User: The target is a bacterial DUF3368 domain-containing protein: MATVISDAGPLIALARVDSLFVPKALFSRIHIPEAVRDECARKPGEDTRRIEQAIGDGWIRVVSVKPGPAERRFSLSLGRGETEAIQLALETTQSLLIVDDRLARRQALQCGLAYVGTVRMLLEAEERQVIRDAEATVHRITASGYRISPRILEQLKAS
The starting nanobody, numbered sequentially, is: QVQLVETGGGLVQPGGSLKLSCAASGSSLRFYIMGWYRQAPGKQRELVATMNGARGIISEDSVKGRFTISRDNAKNTVYLQMNSLKPEDTAVYYCNAISIFRTDEQYWGQGTQVTVSS
Where do they meet?

Advisor: The site includes the target's Leu90 to Leu96, Cys111 to Val116, helical Arg120, Glu124 and Arg128, and N-terminus. All structures and effects here are computed predictions for the interface, not measurements. Each variant changes the baseline, the best nanobody so far.

User: Does asparagine in place of Gly53 gain or lose affinity?

Advisor: It loses a great deal of predicted affinity. This CDR2 glycine lies lightly against the target's Gly112, Leu113 and Ala114. The variant has no reliable pose, suggesting little room for a side chain.

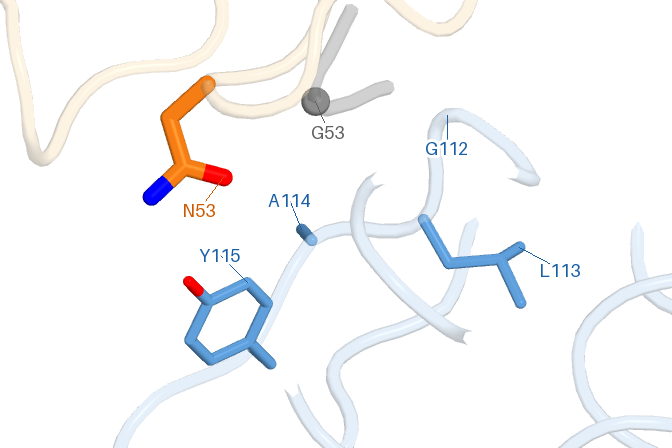
Asparagine replacing Gly53 near target Gly112 to Tyr115, with the old side chain gray, the new orange and target residues blue. Throughout, dashed lines are the polar contacts of just the one model drawn; the discussion ignores those that don't recur across predictions.

User: Could glutamine in place of Arg55 cost some grip?

Advisor: Yes, the predicted grip loosens. This CDR2 arginine hydrogen-bonds to the backbone of target Leu90 and Gly112 and rests against Leu90 and Cys111 to Leu113. Glutamine, shorter and neutral, leaves the pose uncertain.

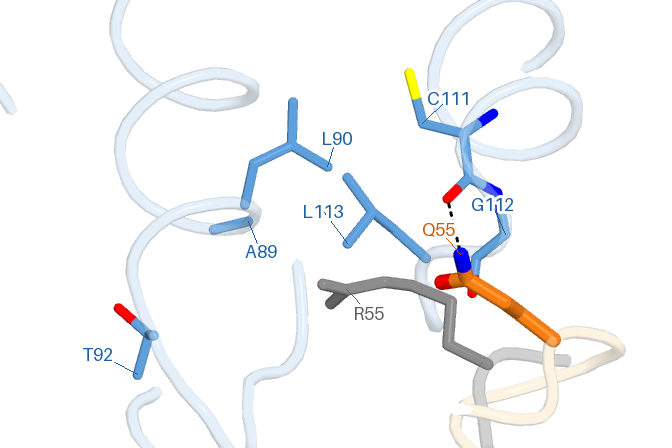
Glutamine replacing Arg55, near target Leu90 and Cys111 to Leu113.

User: What's the likely effect of valine in place of Glu105?

Advisor: Likely no real change. CDR3 loses its salt bridge to target Arg128, while binder Thr103 picks up target Val4. The bridge appears dispensable.

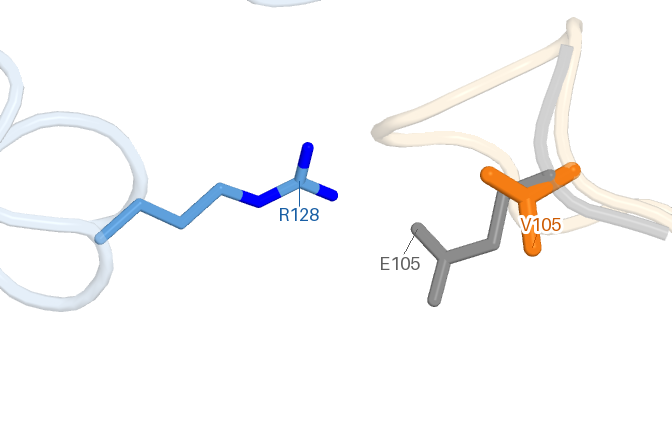
Valine replacing Glu105, near target Arg128.

User: How does glycine in place of Arg55 affect affinity?

Advisor: Predicted affinity falls sharply, with no dependable pose. Glycine could keep the backbone bond to target Gly112, but has no side chain to reach Leu90.

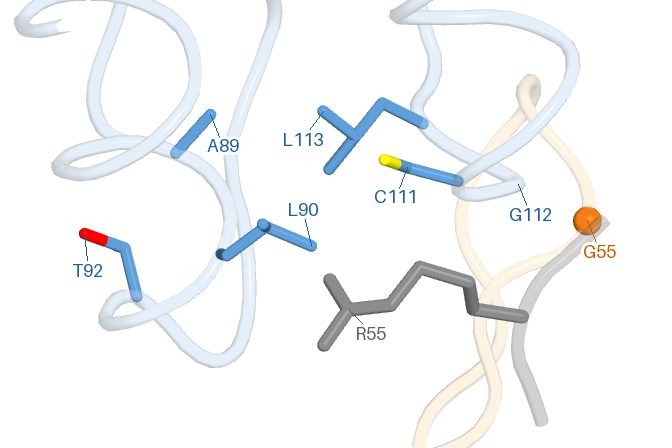
Glycine replacing Arg55, laid onto the baseline pose near target Leu90 and Gly112.

User: Could glutamine in place of Arg102 weaken the hold?

Advisor: No, the modelled hold stays as before. The CDR3 arginine lies against target Arg128, positive beside positive. Glutamine hydrogen-bonds to it instead, but the friendlier pairing brings no clear benefit.

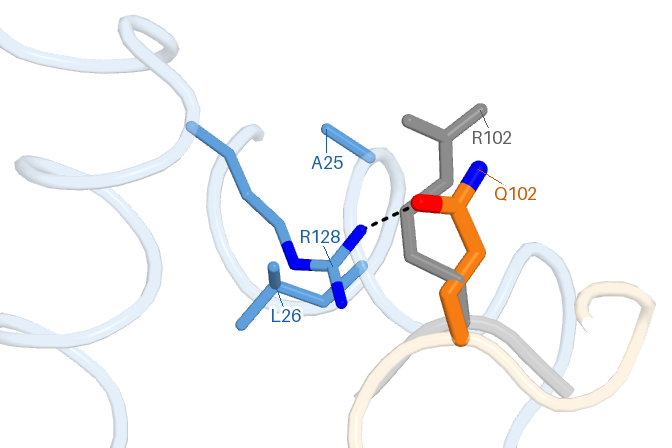
Glutamine replacing Arg102, near target Leu26 and Arg128.

User: What should lysine in place of Asn52 do?

Advisor: Likely a large loss in binding. In CDR2, the asparagine hydrogen-bonds to target Ser95 and the backbone of Thr93 and Ser95. Lysine is longer and its amine only donates hydrogen bonds, which may explain why no convincing pose emerges.

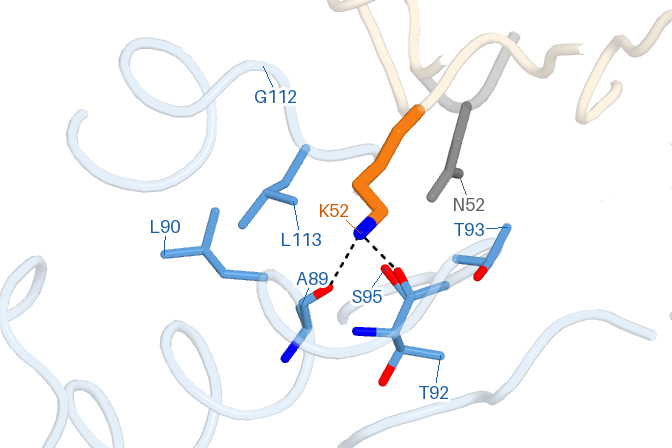
Lysine replacing Asn52, near target Thr93 and Ser95.

User: Does affinity rise or fall with asparagine in place of Thr50 and tryptophan in place of Phe101?

Advisor: It is predicted to fall steeply. Thr50 in CDR2 touches target Thr93 and hydrogen-bonds to Gln94, while Phe101 in CDR3 lies against target Val116, Arg120 and Glu124. The pose becomes unreliable, and either change could be responsible.

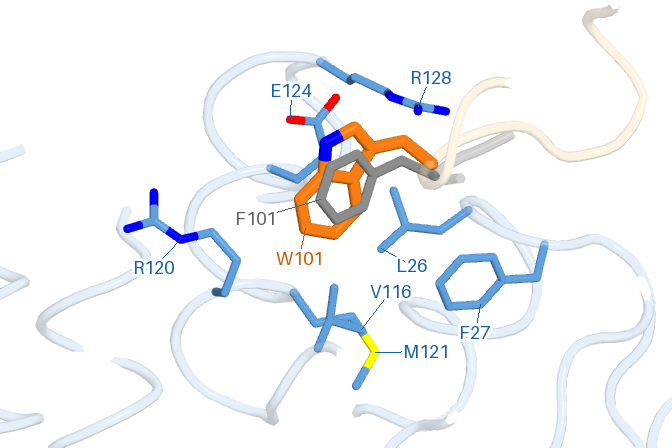
Tryptophan replacing Phe101, near target Val116, Arg120 and Glu124.

User: Could tyrosine in place of Phe31, with asparagine in place of Ala54, cost some grip?

Advisor: No, the predicted grip tightens, and both enter the baseline. In CDR1, Tyr31 keeps phenylalanine's contact with target Arg120 and adds Val116. Asn54 retains alanine's backbone bond to target Gly112. Binder Arg55 gains a bond to target Ala89's backbone, though Thr50 and Asn52 each lose a hydrogen bond. Neither change can be credited alone.

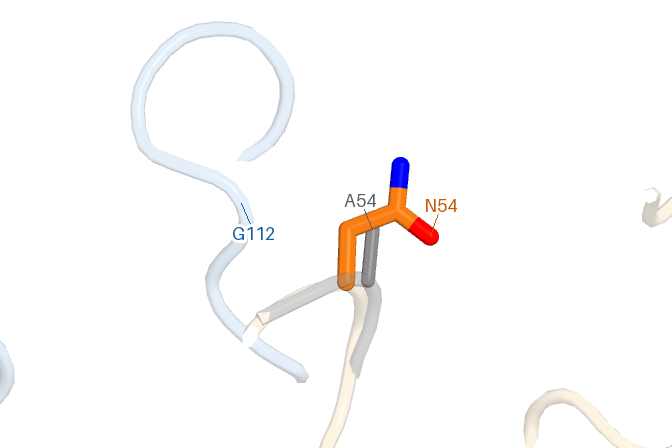
Asparagine replacing Ala54, near target Gly112.

User: What's the likely effect of serine in place of Arg102?

Advisor: Likely a gain in binding, and it joins the baseline. Serine only grazes target Arg128, and binder Thr50 and Arg55 gain hydrogen bonds to target Gln94 and Ser95. Glutamine also removed the charge without helping, so serine's smallness may matter.

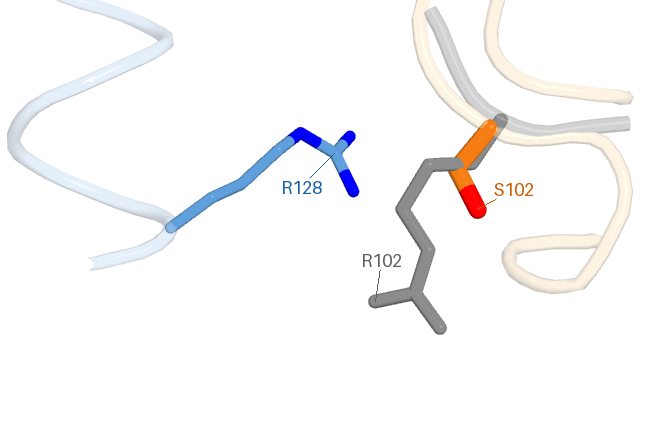
Serine replacing Arg102, near target Arg128.

User: On this baseline, does glycine in place of Arg55 gain or lose affinity?

Advisor: It loses heavily in the prediction. Arginine now bonds to target Ser95 and the backbone of Ala89, Leu90 and Thr92. Without that apparent anchor, the pose is again uncertain.

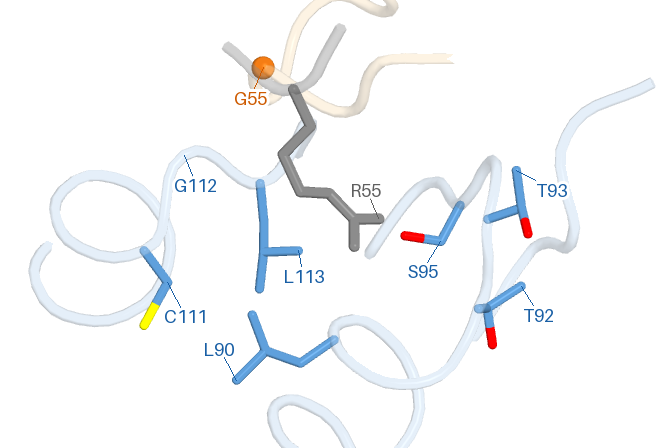
Glycine replacing Arg55, laid onto the baseline pose near target Leu90, Thr92 and Ser95.

User: Could glutamine in place of Tyr31, with asparagine in place of Arg55, loosen the grip?

Advisor: Yes, the predicted grip loosens greatly, with no trustworthy pose. The pair removes both the ring against target Val116 and Arg120 and the arginine's bonding network. Earlier results suggest losing Arg55 could suffice, but the effects aren't separated.

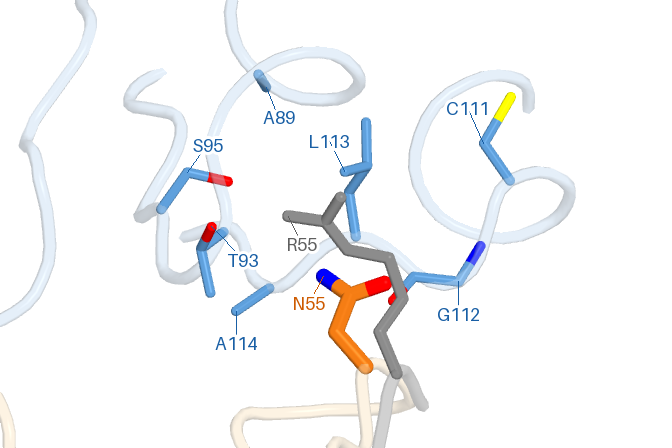
Asparagine replacing Arg55, laid onto the baseline pose near target Ala89, Ser95 and Leu113.

User: What would arginine in place of Asn52 do?

Advisor: Likely a large loss in binding. Asparagine bonds to target Ser95's backbone here. Arginine, like lysine, gives no settled pose, so long, positive side chains seem not to fit.

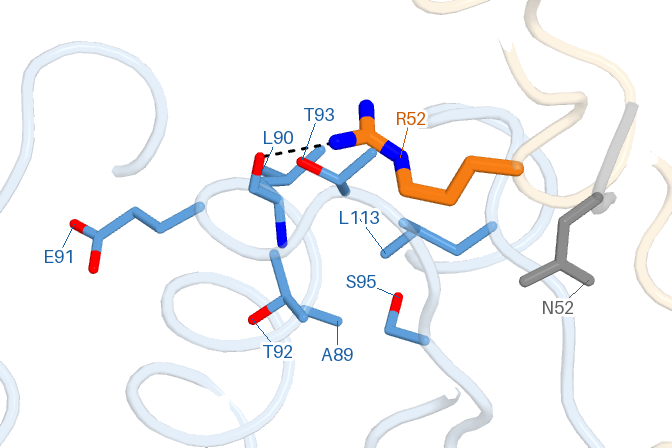
Arginine replacing Asn52, near target Thr93 and Ser95.

User: Does arginine in place of Gly53 raise or lower affinity?

Advisor: It lowers predicted affinity drastically, and the placement is uncertain. As with asparagine, a side chain may crowd target Gly112 to Ala114, or the loop may need glycine's backbone freedom.

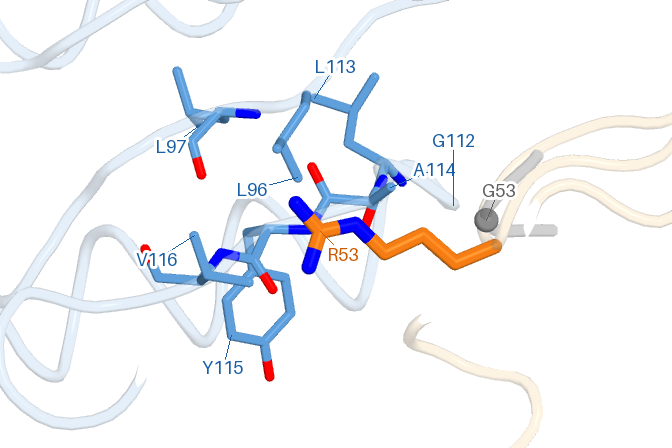
Arginine replacing Gly53, laid onto the baseline pose near target Gly112 to Ala114.

User: Could lysine in place of Arg30 cost some grip?

Advisor: No, the predicted grip holds steady. This CDR1 arginine touches target Tyr115 and bonds to its backbone, but sits near the target's positive Arg105. Lysine makes no lasting contact, so perhaps attraction and repulsion disappear together.

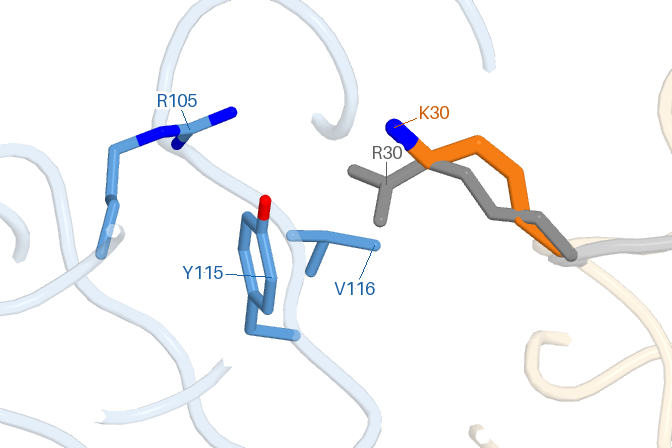
Lysine replacing Arg30, near target Arg105 and Tyr115.

User: What's the likely effect of alanine in place of Ser99?

Advisor: Likely a loss in binding. Alanine lacks the hydroxyl with which this CDR3 serine bonds to target Arg128. Binder Arg30 and Tyr31 also lose contacts while others form around target Gln94, so that bond may be only part of the explanation.

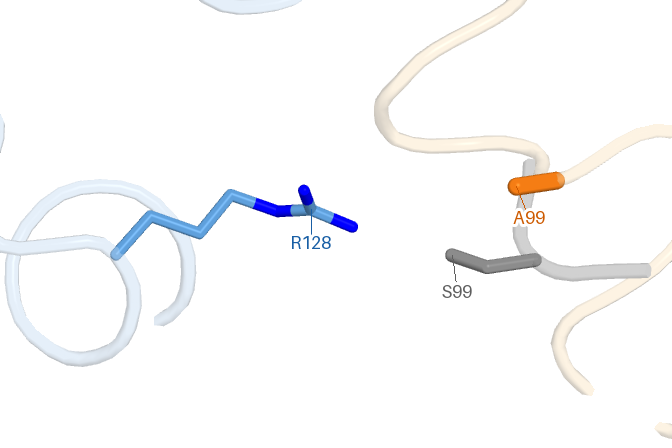
Alanine replacing Ser99, near target Arg128.

User: Does tyrosine in place of Phe101 gain or lose affinity?

Advisor: It gains predicted affinity and becomes the baseline. Phenylalanine by now lies against target Leu26, Phe27 and Glu124. With tyrosine the pose shifts, and the ring meets Val116, Arg120 and Glu124, where a hydroxyl may suit the charged surroundings. Binder Ile33, Leu47 and Thr50 settle against target Gln94, while Tyr31 leaves target Val116.

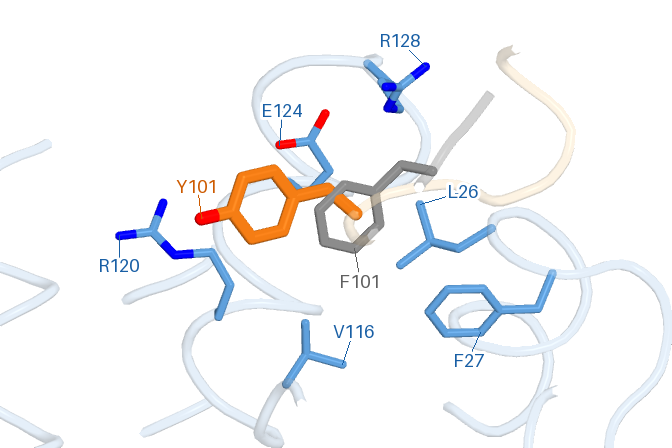
Tyrosine replacing Phe101, near target Leu26, Phe27, Val116, Arg120 and Glu124.

User: Could lysine in place of Ser102 weaken the hold?

Advisor: No, the modelled hold is about the same. Serine's bond to target Leu26's backbone gives way to lysine lying against Leu26 and Arg128, and binder Asp104 loses its bond to target Ser28. Positive charge is evidently tolerated here, so repulsion alone doesn't explain this position.

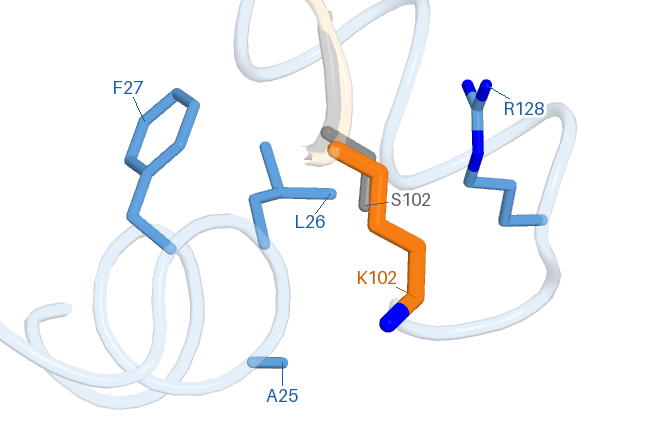
Lysine replacing Ser102, near target Leu26 and Arg128.

User: What's the likely effect of tyrosine in place of Arg55?

Advisor: Likely a large loss in binding, with no credible pose. Arginine bonds to target Leu90's backbone and lies along Gly112 and Leu113. A rigid ring probably cannot match its flexible reach and multiple hydrogen-bond donors.

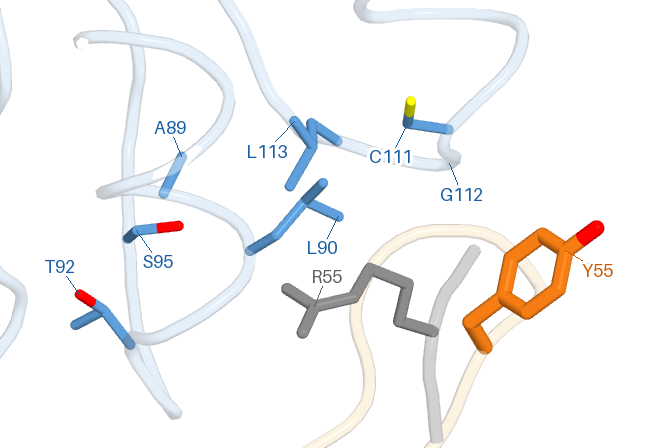
Tyrosine replacing Arg55, laid onto the baseline pose near target Leu90, Gly112 and Leu113.

User: Which design comes out best?

Advisor: The one carrying Tyr31, Asn54, Tyr101 and Ser102. It has a confidently modelled interface and is predicted to bind far better than the start: QVQLVETGGGLVQPGGSLKLSCAASGSSLRYYIMGWYRQAPGKQRELVATMNGNRGIISEDSVKGRFTISRDNAKNTVYLQMNSLKPEDTAVYYCNAISIYSTDEQYWGQGTQVTVSS

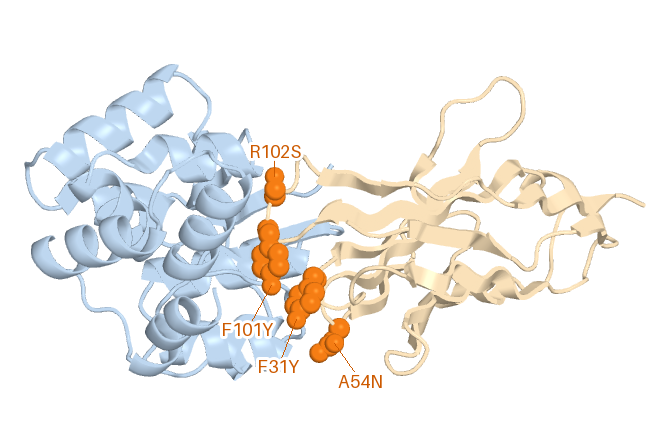
The final complex, target pale blue and binder pale orange, with changed side chains as orange spheres.

User: What does this target want from a binder?

Advisor: The predictions favor a closely fitted CDR2. Asn52 supplies a compact amide for target Thr93 and Ser95, Gly53 stays bare, Asn54 pairs backbones with target Gly112, and Arg55 reaches target Leu90's backbone. Nearby, binder Ile33, Leu47 and Thr50 gather around target Gln94.

In CDR3, they favor tyrosine at 101 against target Val116, Arg120 and Glu124, and serine at 99 and 102, although lysine does about as well at 102. Tyr31 and Asn54 are supported only as a pair, and binder positions 30 and 105 tolerate the changes tried.

They argue against replacing Arg55, adding a side chain at 53, putting long, positive residues at 52, removing Ser99's hydroxyl, or combining asparagine at 50 with tryptophan at 101.